# Shaping a minibinder against a Microlunatus quinone reductase

The binder covers a surface built largely from a proline-rich loop, flanked by a second loop and parts of nearby helices. This surface belongs to the target, a putative NADPH-quinone reductase (Modulator of drug activity B) from Microlunatus. The 75-residue minibinder meets it with an N-terminal loop and two helices.

Target sequence: MNVLTPVMVVLAHPRANSLDHELAGNVRGLLRQSGVRQTFHDLYAESFDPVLTEDEGIAGEVWTRGTSSEQVRRQTTSAPDPLVDRHRRELAESRALVVIHPDWWGKPPAILTGWLDRVLLSGPSPGPVDPPAPNLRRVLVINTSDQEADGADAATDPLGLLWREQIGPFLRSPDLERLTFRPVAGATSEQRARWFGATQRAAAWVCGAAR

Starting binder sequence: SPPWLDPSLSKEERKRAIFRAYLKLLEKKLKKYKKGDKRAKGYIYYYKMRGKMFLAYASEEEKKAFYKILKEVLS

Here is the predicted structure of the unmutated complex.
């Protein structure tokens, strides 16, 4: 009997004592207190390998050049990457996804983009790929930044566009909420309390997908 | 075996076979969408994203079929 794991939590920050790690702990604590099953992946601590190989498939571009008959045969017989396969299975079983990462110059860390490539966008062969998250209902994205808000509108928010416009459709357009906390450097106790409160409310919203 | 795994086919023929597979998946989900299956719309957007990467290998007739499905859902 397959038991769905309602929530998958993915963290990408290189420092174990970062605010991002504290926020992940805050989310996981609420899930635990609510009796909601979860998986957790600290990508840096797992040494997740971000490099998509020629034997892996993604939506289109990697396999459109130079593929020989021998490379096709090799791709159909290659051993799977056990860690990537585990992430894929857990994502496929999840009703909610939580991703916590810094905003580095308008982009996620390379290790998280590699996770997107290998877990979300790729498949084990050149053939058609089914949706990676068929049970997914809710996505929570929490971003942190050392840069102050500059008052820019959505047209200057590259991470917002990435998650809502590019990643969302690959997840079959789940309900997506995004929190952005800035500036982290020099944040007051009051600001941090507000951020943890917002995170608690968002984690409660994530628990609603388990129903 | 499926044609995208057939080493006797050219690279282009294998990629066109992949496009046809996505087109068939889209047609299947369009039928479900027209019958009221609300979840089918998310699958249509997904297979659209995947299938677009192979449009260059499709015939003009196949491209027209692909875009027709998208018009019926997005409009």
């Amino acid at each position: 009997m397959n038991v769905l794991t309602p929530v998958m939590v993915v963290l990408a920050h290189p420092r174990a004592n970062s605010l991002d790690h504290e926020l992940a702990g805050n989310v996981r604590g609420l899930l635990r207190q609510s009796g909601v099953r979860q998986t957790f992946h600290d990508l840096y601590a797992e040494s997740f390998d971000p490099v998509l190989t020629e034997d892996e498939g993604i939506a289109g571009e990697v396999w459109t050049r130079g593929t020989s008959s021998e490379q096709v045969r090799r791709q159909t017989t290659s051993a799977p990457d056990p860690l990537v396969d585990r992430h894929r299975r857990e994502l496929a079983e999840s009703r909610a996804l939580v991703v916590i990462h810094p905003d580095w110059w308008g982009k996620p860390p390379a290790i998280l983009t590699g996770w997107l490539d290998r877990v979300l966008l790729s498949g084990p062969s050149p053939g058609p790929v089914d949706p990676p998250a068929p049970n997914l209902r809710r996505v929570l994205v929490i971003n942190t930044s050392d840069q102050e808000a500059d008052g820019a509108d959505a047209a200057t928010d590259p991470l917002g566009l990435l998650w809502r416009e590019q990643i969302g459709p690959f997840l079959r357009s789940p309900d997506l909420e995004r929190l952005t906390f800035r500036p982290v450097a020099g944040a007051t106790s009051e600001q941090r309390a507000r951020w943890f409160g917002a995170t608690q409310r968002a984690a409660a919203w994530v628990c609603g997908a388990a129903r | 075996s499926p044609p995208w795994l057939d080493p006797s086919l050219s690279k282009e023929e294998r990629k066109r076979a992949i496009f046809r597979a996505y087109l068939k998946l889209l047609e299947k989900k369009l039928k479900k969408y027209k019958k009221g299956d609300k979840r089918a719309k998310g699958y249509i957007y997904y297979y659209k994203m995947r299938g677009k990467m192979f449009l260059a290998y499709a015939s003009e007739e196949e491209k027209k079929a692909f875009y027709k499905i998208l018009k019926e859902v997005l409009s």

All structures here are computed, so every effect on binding is a prediction rather than a measurement. Each mutant is made from and compared with the working design, the best one so far.

## Along the proline-rich loop

What happens when the binder takes I18->W and F54->M?

The mutant ranks far worse. Binder I18, in the first helix, rests against target G127, while binder F54, in the second, grazes target G60. Tryptophan may be too bulky so near the target backbone, but the mutant cannot be placed reliably, so its contacts are unknown.

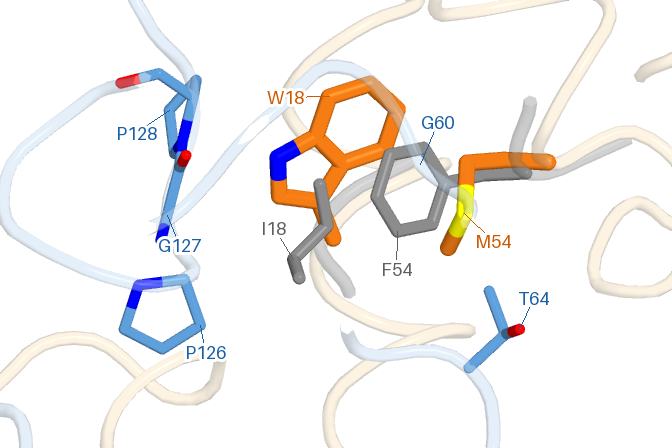
I18->W and F54->M are overlaid on the earlier pose near target G60 and G127, with old side chains gray, new ones orange and target residues blue. Each close-up shows one of several predicted models, with close polar atoms joined by dashes; the text follows the consensus of the predictions, so the two can differ.

How does the binder fare with L5->Y and R50->Y?

It is predicted to bind far worse. L5, in the binder's loop, touches target P126. R50, in its second helix, hydrogen-bonds to the backbone of target L121 and lies against target L121, V129 and F170. No dependable pose remains, perhaps because tyrosine lacks arginine's flexible reach.

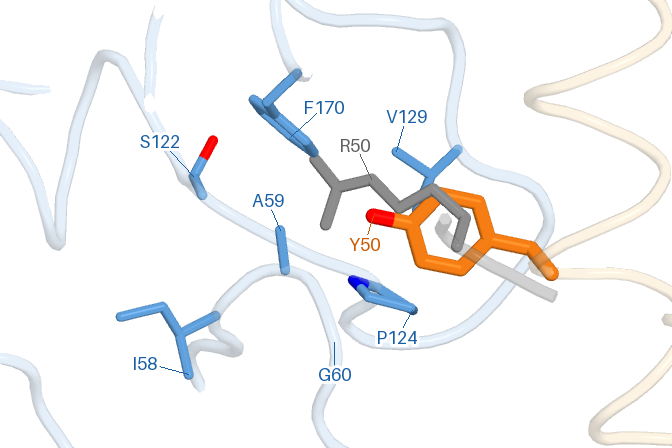
R50->Y is shown with target A59, S122, V129 and F170.

What follows from L25->Q and Y57->L?

The modelled interface deteriorates, and the binder's placement becomes uncertain. Binder L25 only brushes target P128, and binder Y57 has no lasting partner, so the contacts do not explain the loss.

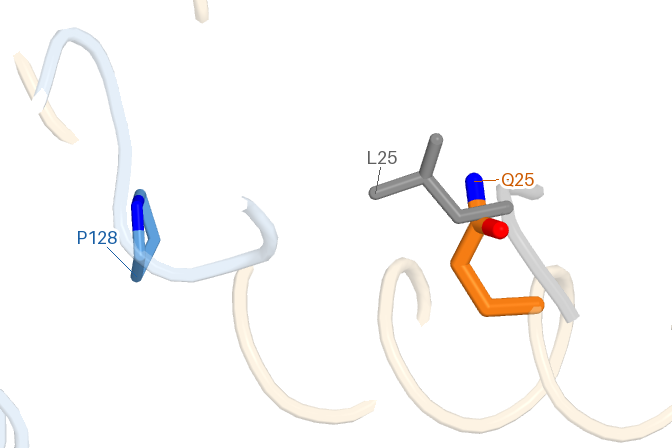
L25->Q appears beside target P128.

## The second helix and its neighbors

How do Y46->M and Y47->L affect the complex?

They are predicted to destabilize it greatly, leaving no trustworthy pose. Binder Y46 hydrogen-bonds to the backbone of target V129 and D130 and nestles among those residues, P131, P132 and F170. Binder Y47 hydrogen-bonds to target D130 and touches P131. Both replacements lack the ring and hydroxyl that probably suit this loop.

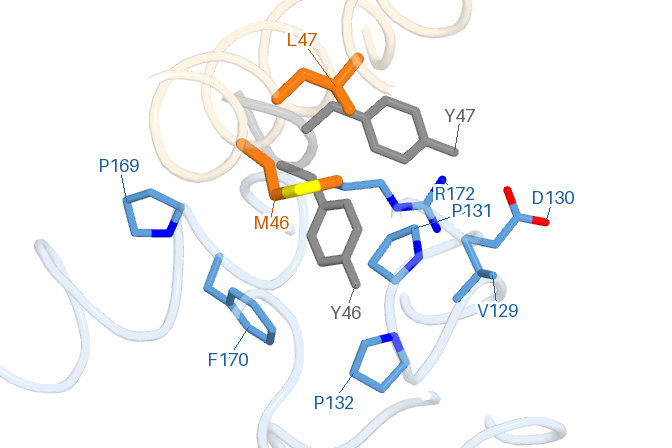
Y46->M and Y47->L are drawn with target V129, D130, P131 and F170.

Where do R50->M and M53->L leave the design?

It ranks far worse, with no settled placement. Methionine keeps a long nonpolar chain but cannot donate the hydrogen bond that binder R50 gives target L121. Branched leucine might also fit target A59 less well than binder M53 does.

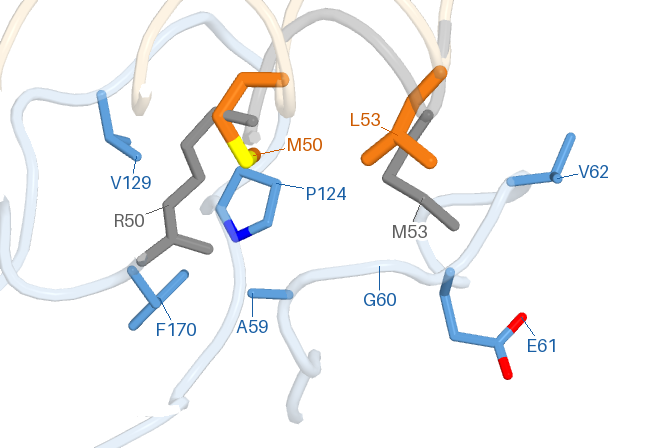
R50->M and M53->L appear with target A59, V129 and F170.

What is the effect of W4->Y with R39->M?

The modelled interaction gets much weaker. Binder W4 covers target G127 and P128, while binder R39 hydrogen-bonds to the backbone of target P134, near the like-charged target R172. Any relief from repulsion may be outweighed by lost contacts, though the new pose is too uncertain to tell.

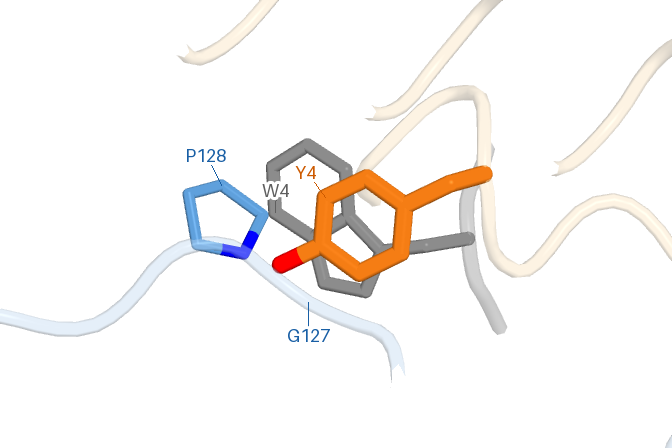
W4->Y is shown beside target G127 and P128.

How does pairing I18->Y with R50->Y turn out?

This mutant is predicted to bind far worse and has no reliable pose. Rings replace both the isoleucine at target G127 and the arginine reaching target L121. The recurrence of R50->Y casts suspicion on it, although it is never tested alone.

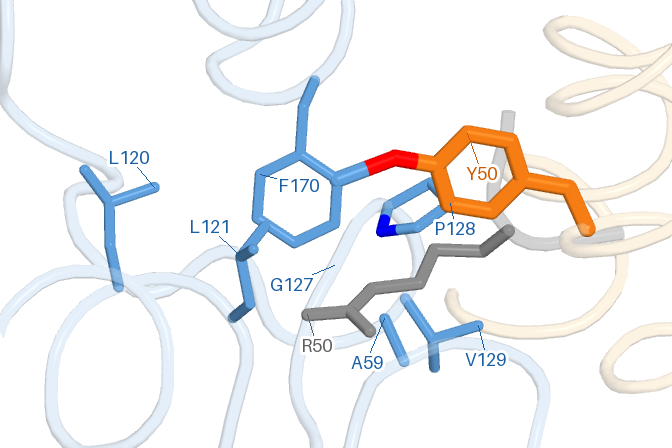
R50->Y is drawn among target L120, L121, V129 and F170.

What do P7->Y and Y46->A do?

The modelled interface deteriorates sharply, and no clear arrangement emerges. Alanine would leave empty most of the space that binder Y46 fills between the target loop and F170. Replacing binder P7, which touches target S69, could also loosen the binder's own loop.

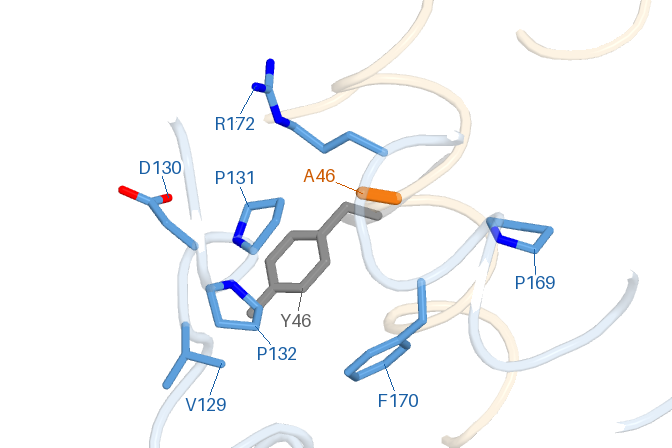
Y46->A appears with target V129, D130, P131, P132 and F170.

What comes of Y46->V together with Y47->L?

The pair ranks far worse, without a credible pose. Neither side chain can reproduce the tyrosines' hydrogen bonds to target V129 and D130, and valine is a poor helix former. Nonpolar character alone seems insufficient here.

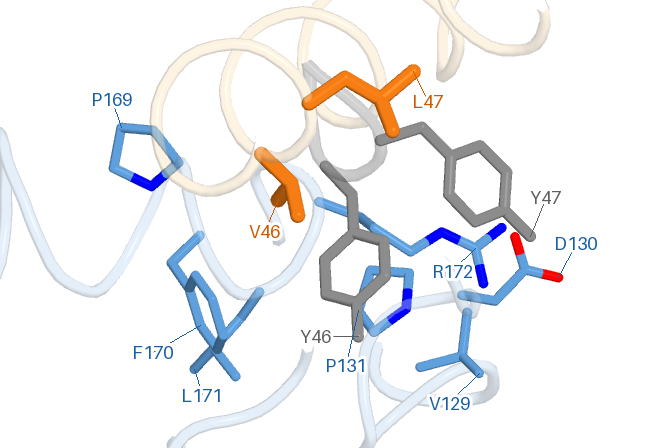
Y46->V and Y47->L are shown with target V129, D130, P131 and F170.

How does the complex respond to Y22->V and M53->H?

Its modelled interaction gets far weaker, and the new contacts cannot be assigned. Binder Y22 lies against target P128 and hydrogen-bonds to the V129 backbone, a bond valine's side chain cannot make. Histidine at binder position 53 may also be too polar for target A59. The starting sequence is still the working design.

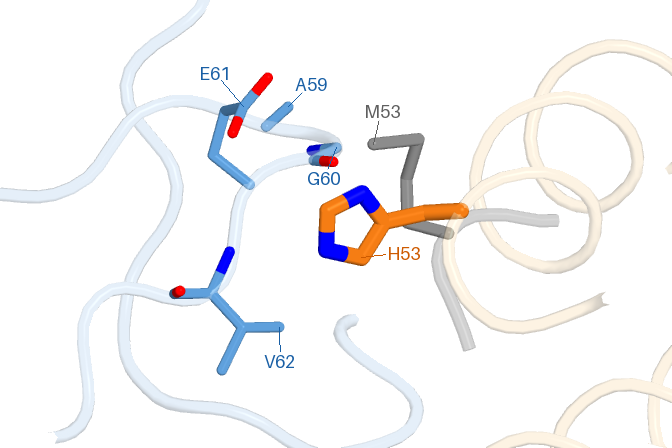
M53->H is drawn near target A59, G60 and E61.

## The first helix and the edges of the site

What results from L25->R and K29->R?

The mutant is predicted to bind far better and becomes the working design. Where binder L25 only skims target P128, R25 lies against it and forms a salt bridge with target D130. Arginine's long stem and charged tip suit a proline with an acid nearby. Binder position 29 makes no lasting contact before or after, so R25 is the likelier contributor, though neither mutation is isolated.

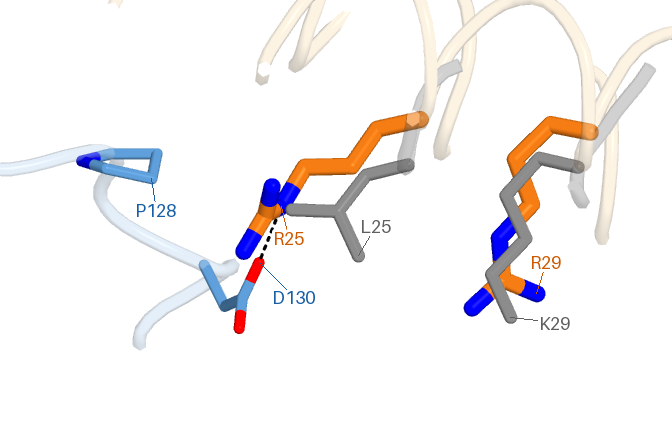
L25->R and K29->R appear with target P128 and D130.

How do G51->A and F54->Y compare with this working design?

They rank about the same and are not kept. Binder F54 now touches target A59 and G60, whereas Y54 retains A59 and hydrogen-bonds to the G60 backbone, possibly an even trade. Binder position 51 has no persistent partner in either form.

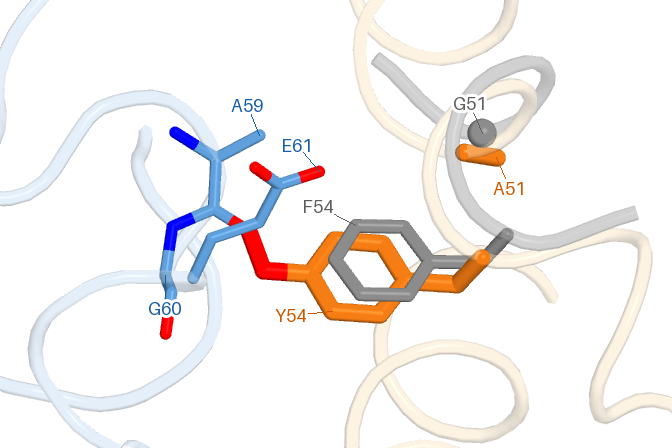
F54->Y and G51->A are shown with target A59, G60 and E61.

What happens with K15->L and I18->R?

The modelled interface deteriorates greatly, and the binder shifts. In the working design, binder K15 forms a salt bridge with target E61, which L15 merely touches. Binder R18 takes over that bridge, leaving target G127 for P126 and the S125 backbone. Binder W4 slides from target G127 and P128 to P126, and binder A21 loses P128. New contacts from binder P7 to target V72 and binder K11 to the E61 backbone apparently do not repay the disturbed packing.

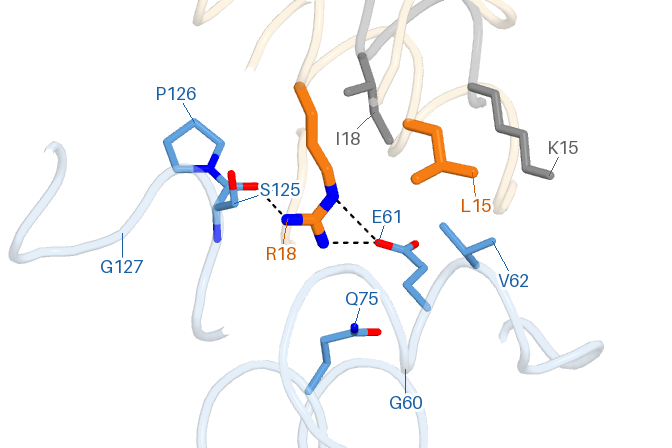
I18->R and K15->L are drawn with target E61, S125, P126 and G127.

Where do R14->W and G42->Y take the design?

It ranks far worse and cannot be positioned with confidence. Binder R14 and G42 only graze target T64 and R172, respectively. There may be no room for large rings, but such faint contacts leave the cause open.

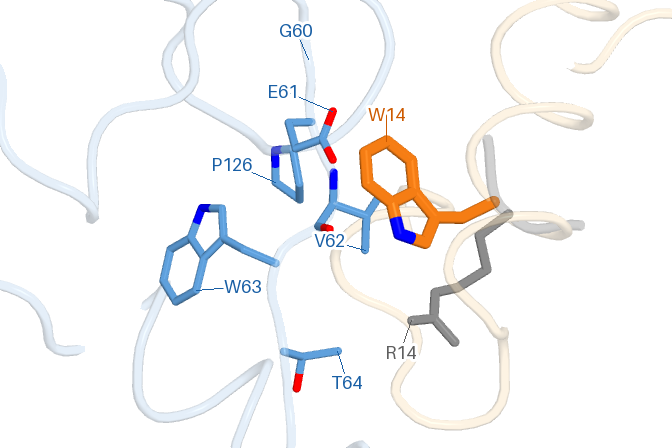
R14->W is overlaid on the earlier pose near target V62, W63 and T64.

What is the outcome of R25->L with R50->G?

The pair is predicted to destabilize the complex severely, and its geometry becomes uncertain. The binder gives up the side chains that bond to target D130 and L121, and glycine may weaken the second helix. The starting design holds a pose with L25, which suggests that losing R50 matters.

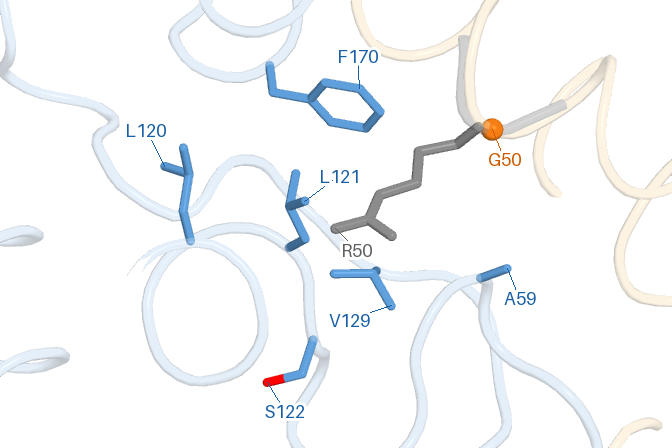
R50->G is overlaid on the earlier pose beside target L121, V129 and F170.

## Around target G127, P131 and R172

How does the binder do with I18->R and Y46->F?

The modelled interaction gets much weaker. Binder F46 touches the same target residues as Y46 but loses the hydrogen bonds to the V129 and D130 backbone. Binder R18 stays on target G127 and adds a backbone hydrogen bond there. The missing hydroxyl is a plausible cause, but I18->R also appears in another large loss and may share the blame.

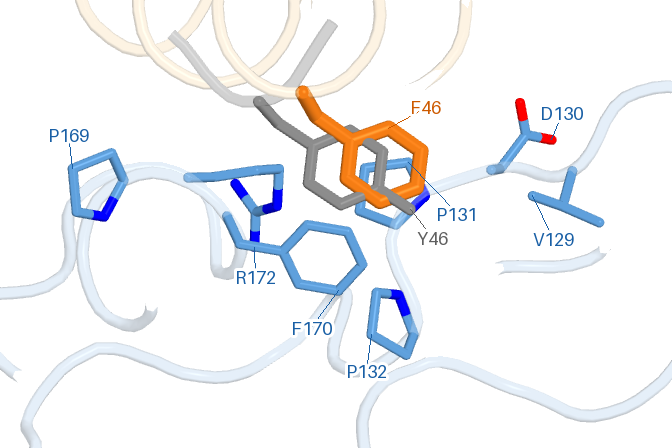
Y46->F appears among target V129, D130, P131, P132 and F170.

What do K15->N and Y43->L bring?

Predicted binding is essentially unchanged, so the working design stays. Binder N15 trades the salt bridge with target E61 for packing and a backbone hydrogen bond at V62. Binder L43 keeps target R172 but loses P131, and binder Y47 lets go of target D130 and P131. Gains elsewhere may compensate: binder R50 bonds to the backbone of target L120, while binder F54 and Y57 engage target E61.

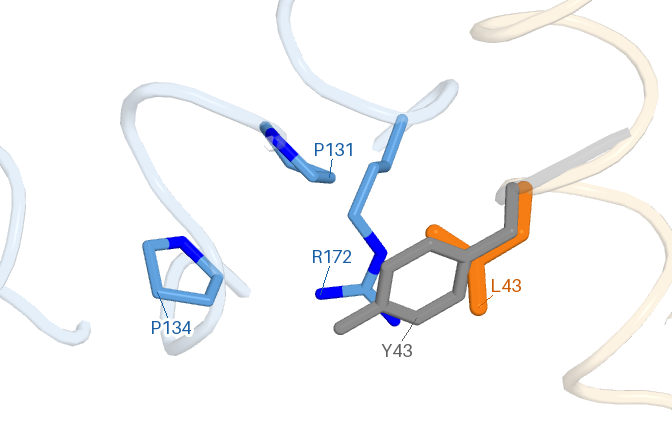
Y43->L is shown with target P131, P134 and R172.

How do I18->V and R39->E play out?

The modelled interface improves, and both mutations are kept. Binder V18 touches target G127 just as isoleucine does. Binder E39 gives up the hydrogen bond to the backbone of target P134 but replaces a like-charge encounter with a salt bridge to target R172. That reversal is the likelier explanation, although valine's share cannot be separated.

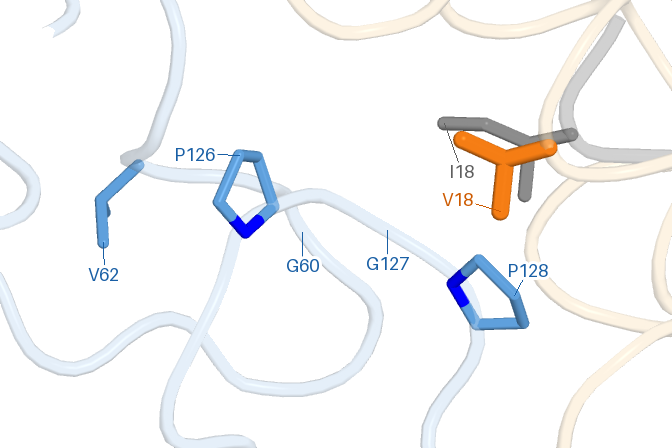
I18->V is drawn near target P126, G127 and P128.

## The whole interface

The best design carries I18->V, L25->R, K29->R and R39->E. It ranks far better than the start, and its interface is predicted with confidence.

Final binder sequence: SPPWLDPSLSKEERKRAVFRAYLKRLEKRLKKYKKGDKEAKGYIYYYKMRGKMFLAYASEEEKKAFYKILKEVLS

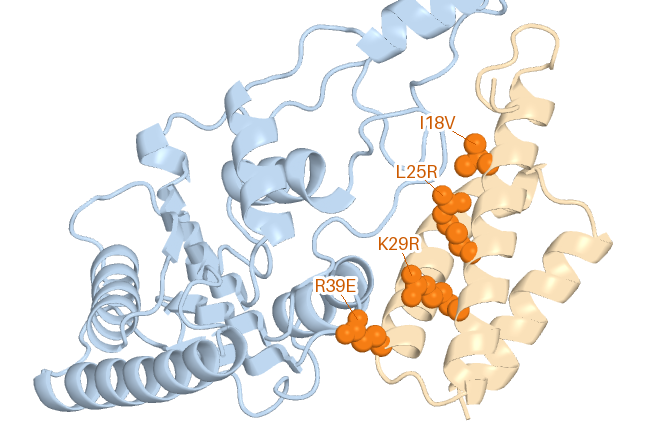
The final complex shows the target in pale blue, the binder in pale orange, and side chains that differ from the start as orange spheres.

## What this target wants from a binder

The predictions favor a binder that covers the target's loop prolines while hydrogen-bonding to the backbone between them. Tyrosines at binder positions 22 and 46 do both, and binder W4 adds a broad ring over target P126 to P128. Arginine is favored at binder position 50, where it reaches the target L121 backbone and lies against V129 and F170. Every mutant that replaces Y46 or R50 ranks far worse, though always with a second mutation present.

Complementary charges are also favored: arginine at binder position 25 for target D130, and glutamate at 39 for target R172. Binder position 18 appears to suit a compact nonpolar side chain against target G127. Positions 15, 43, 51 and 54 of the binder tolerate some change.

The predictions argue against aromatic residues or arginine at binder position 18, large rings at 14 and 42 together, and new contacts that come at the cost of packing against target G127 and P128.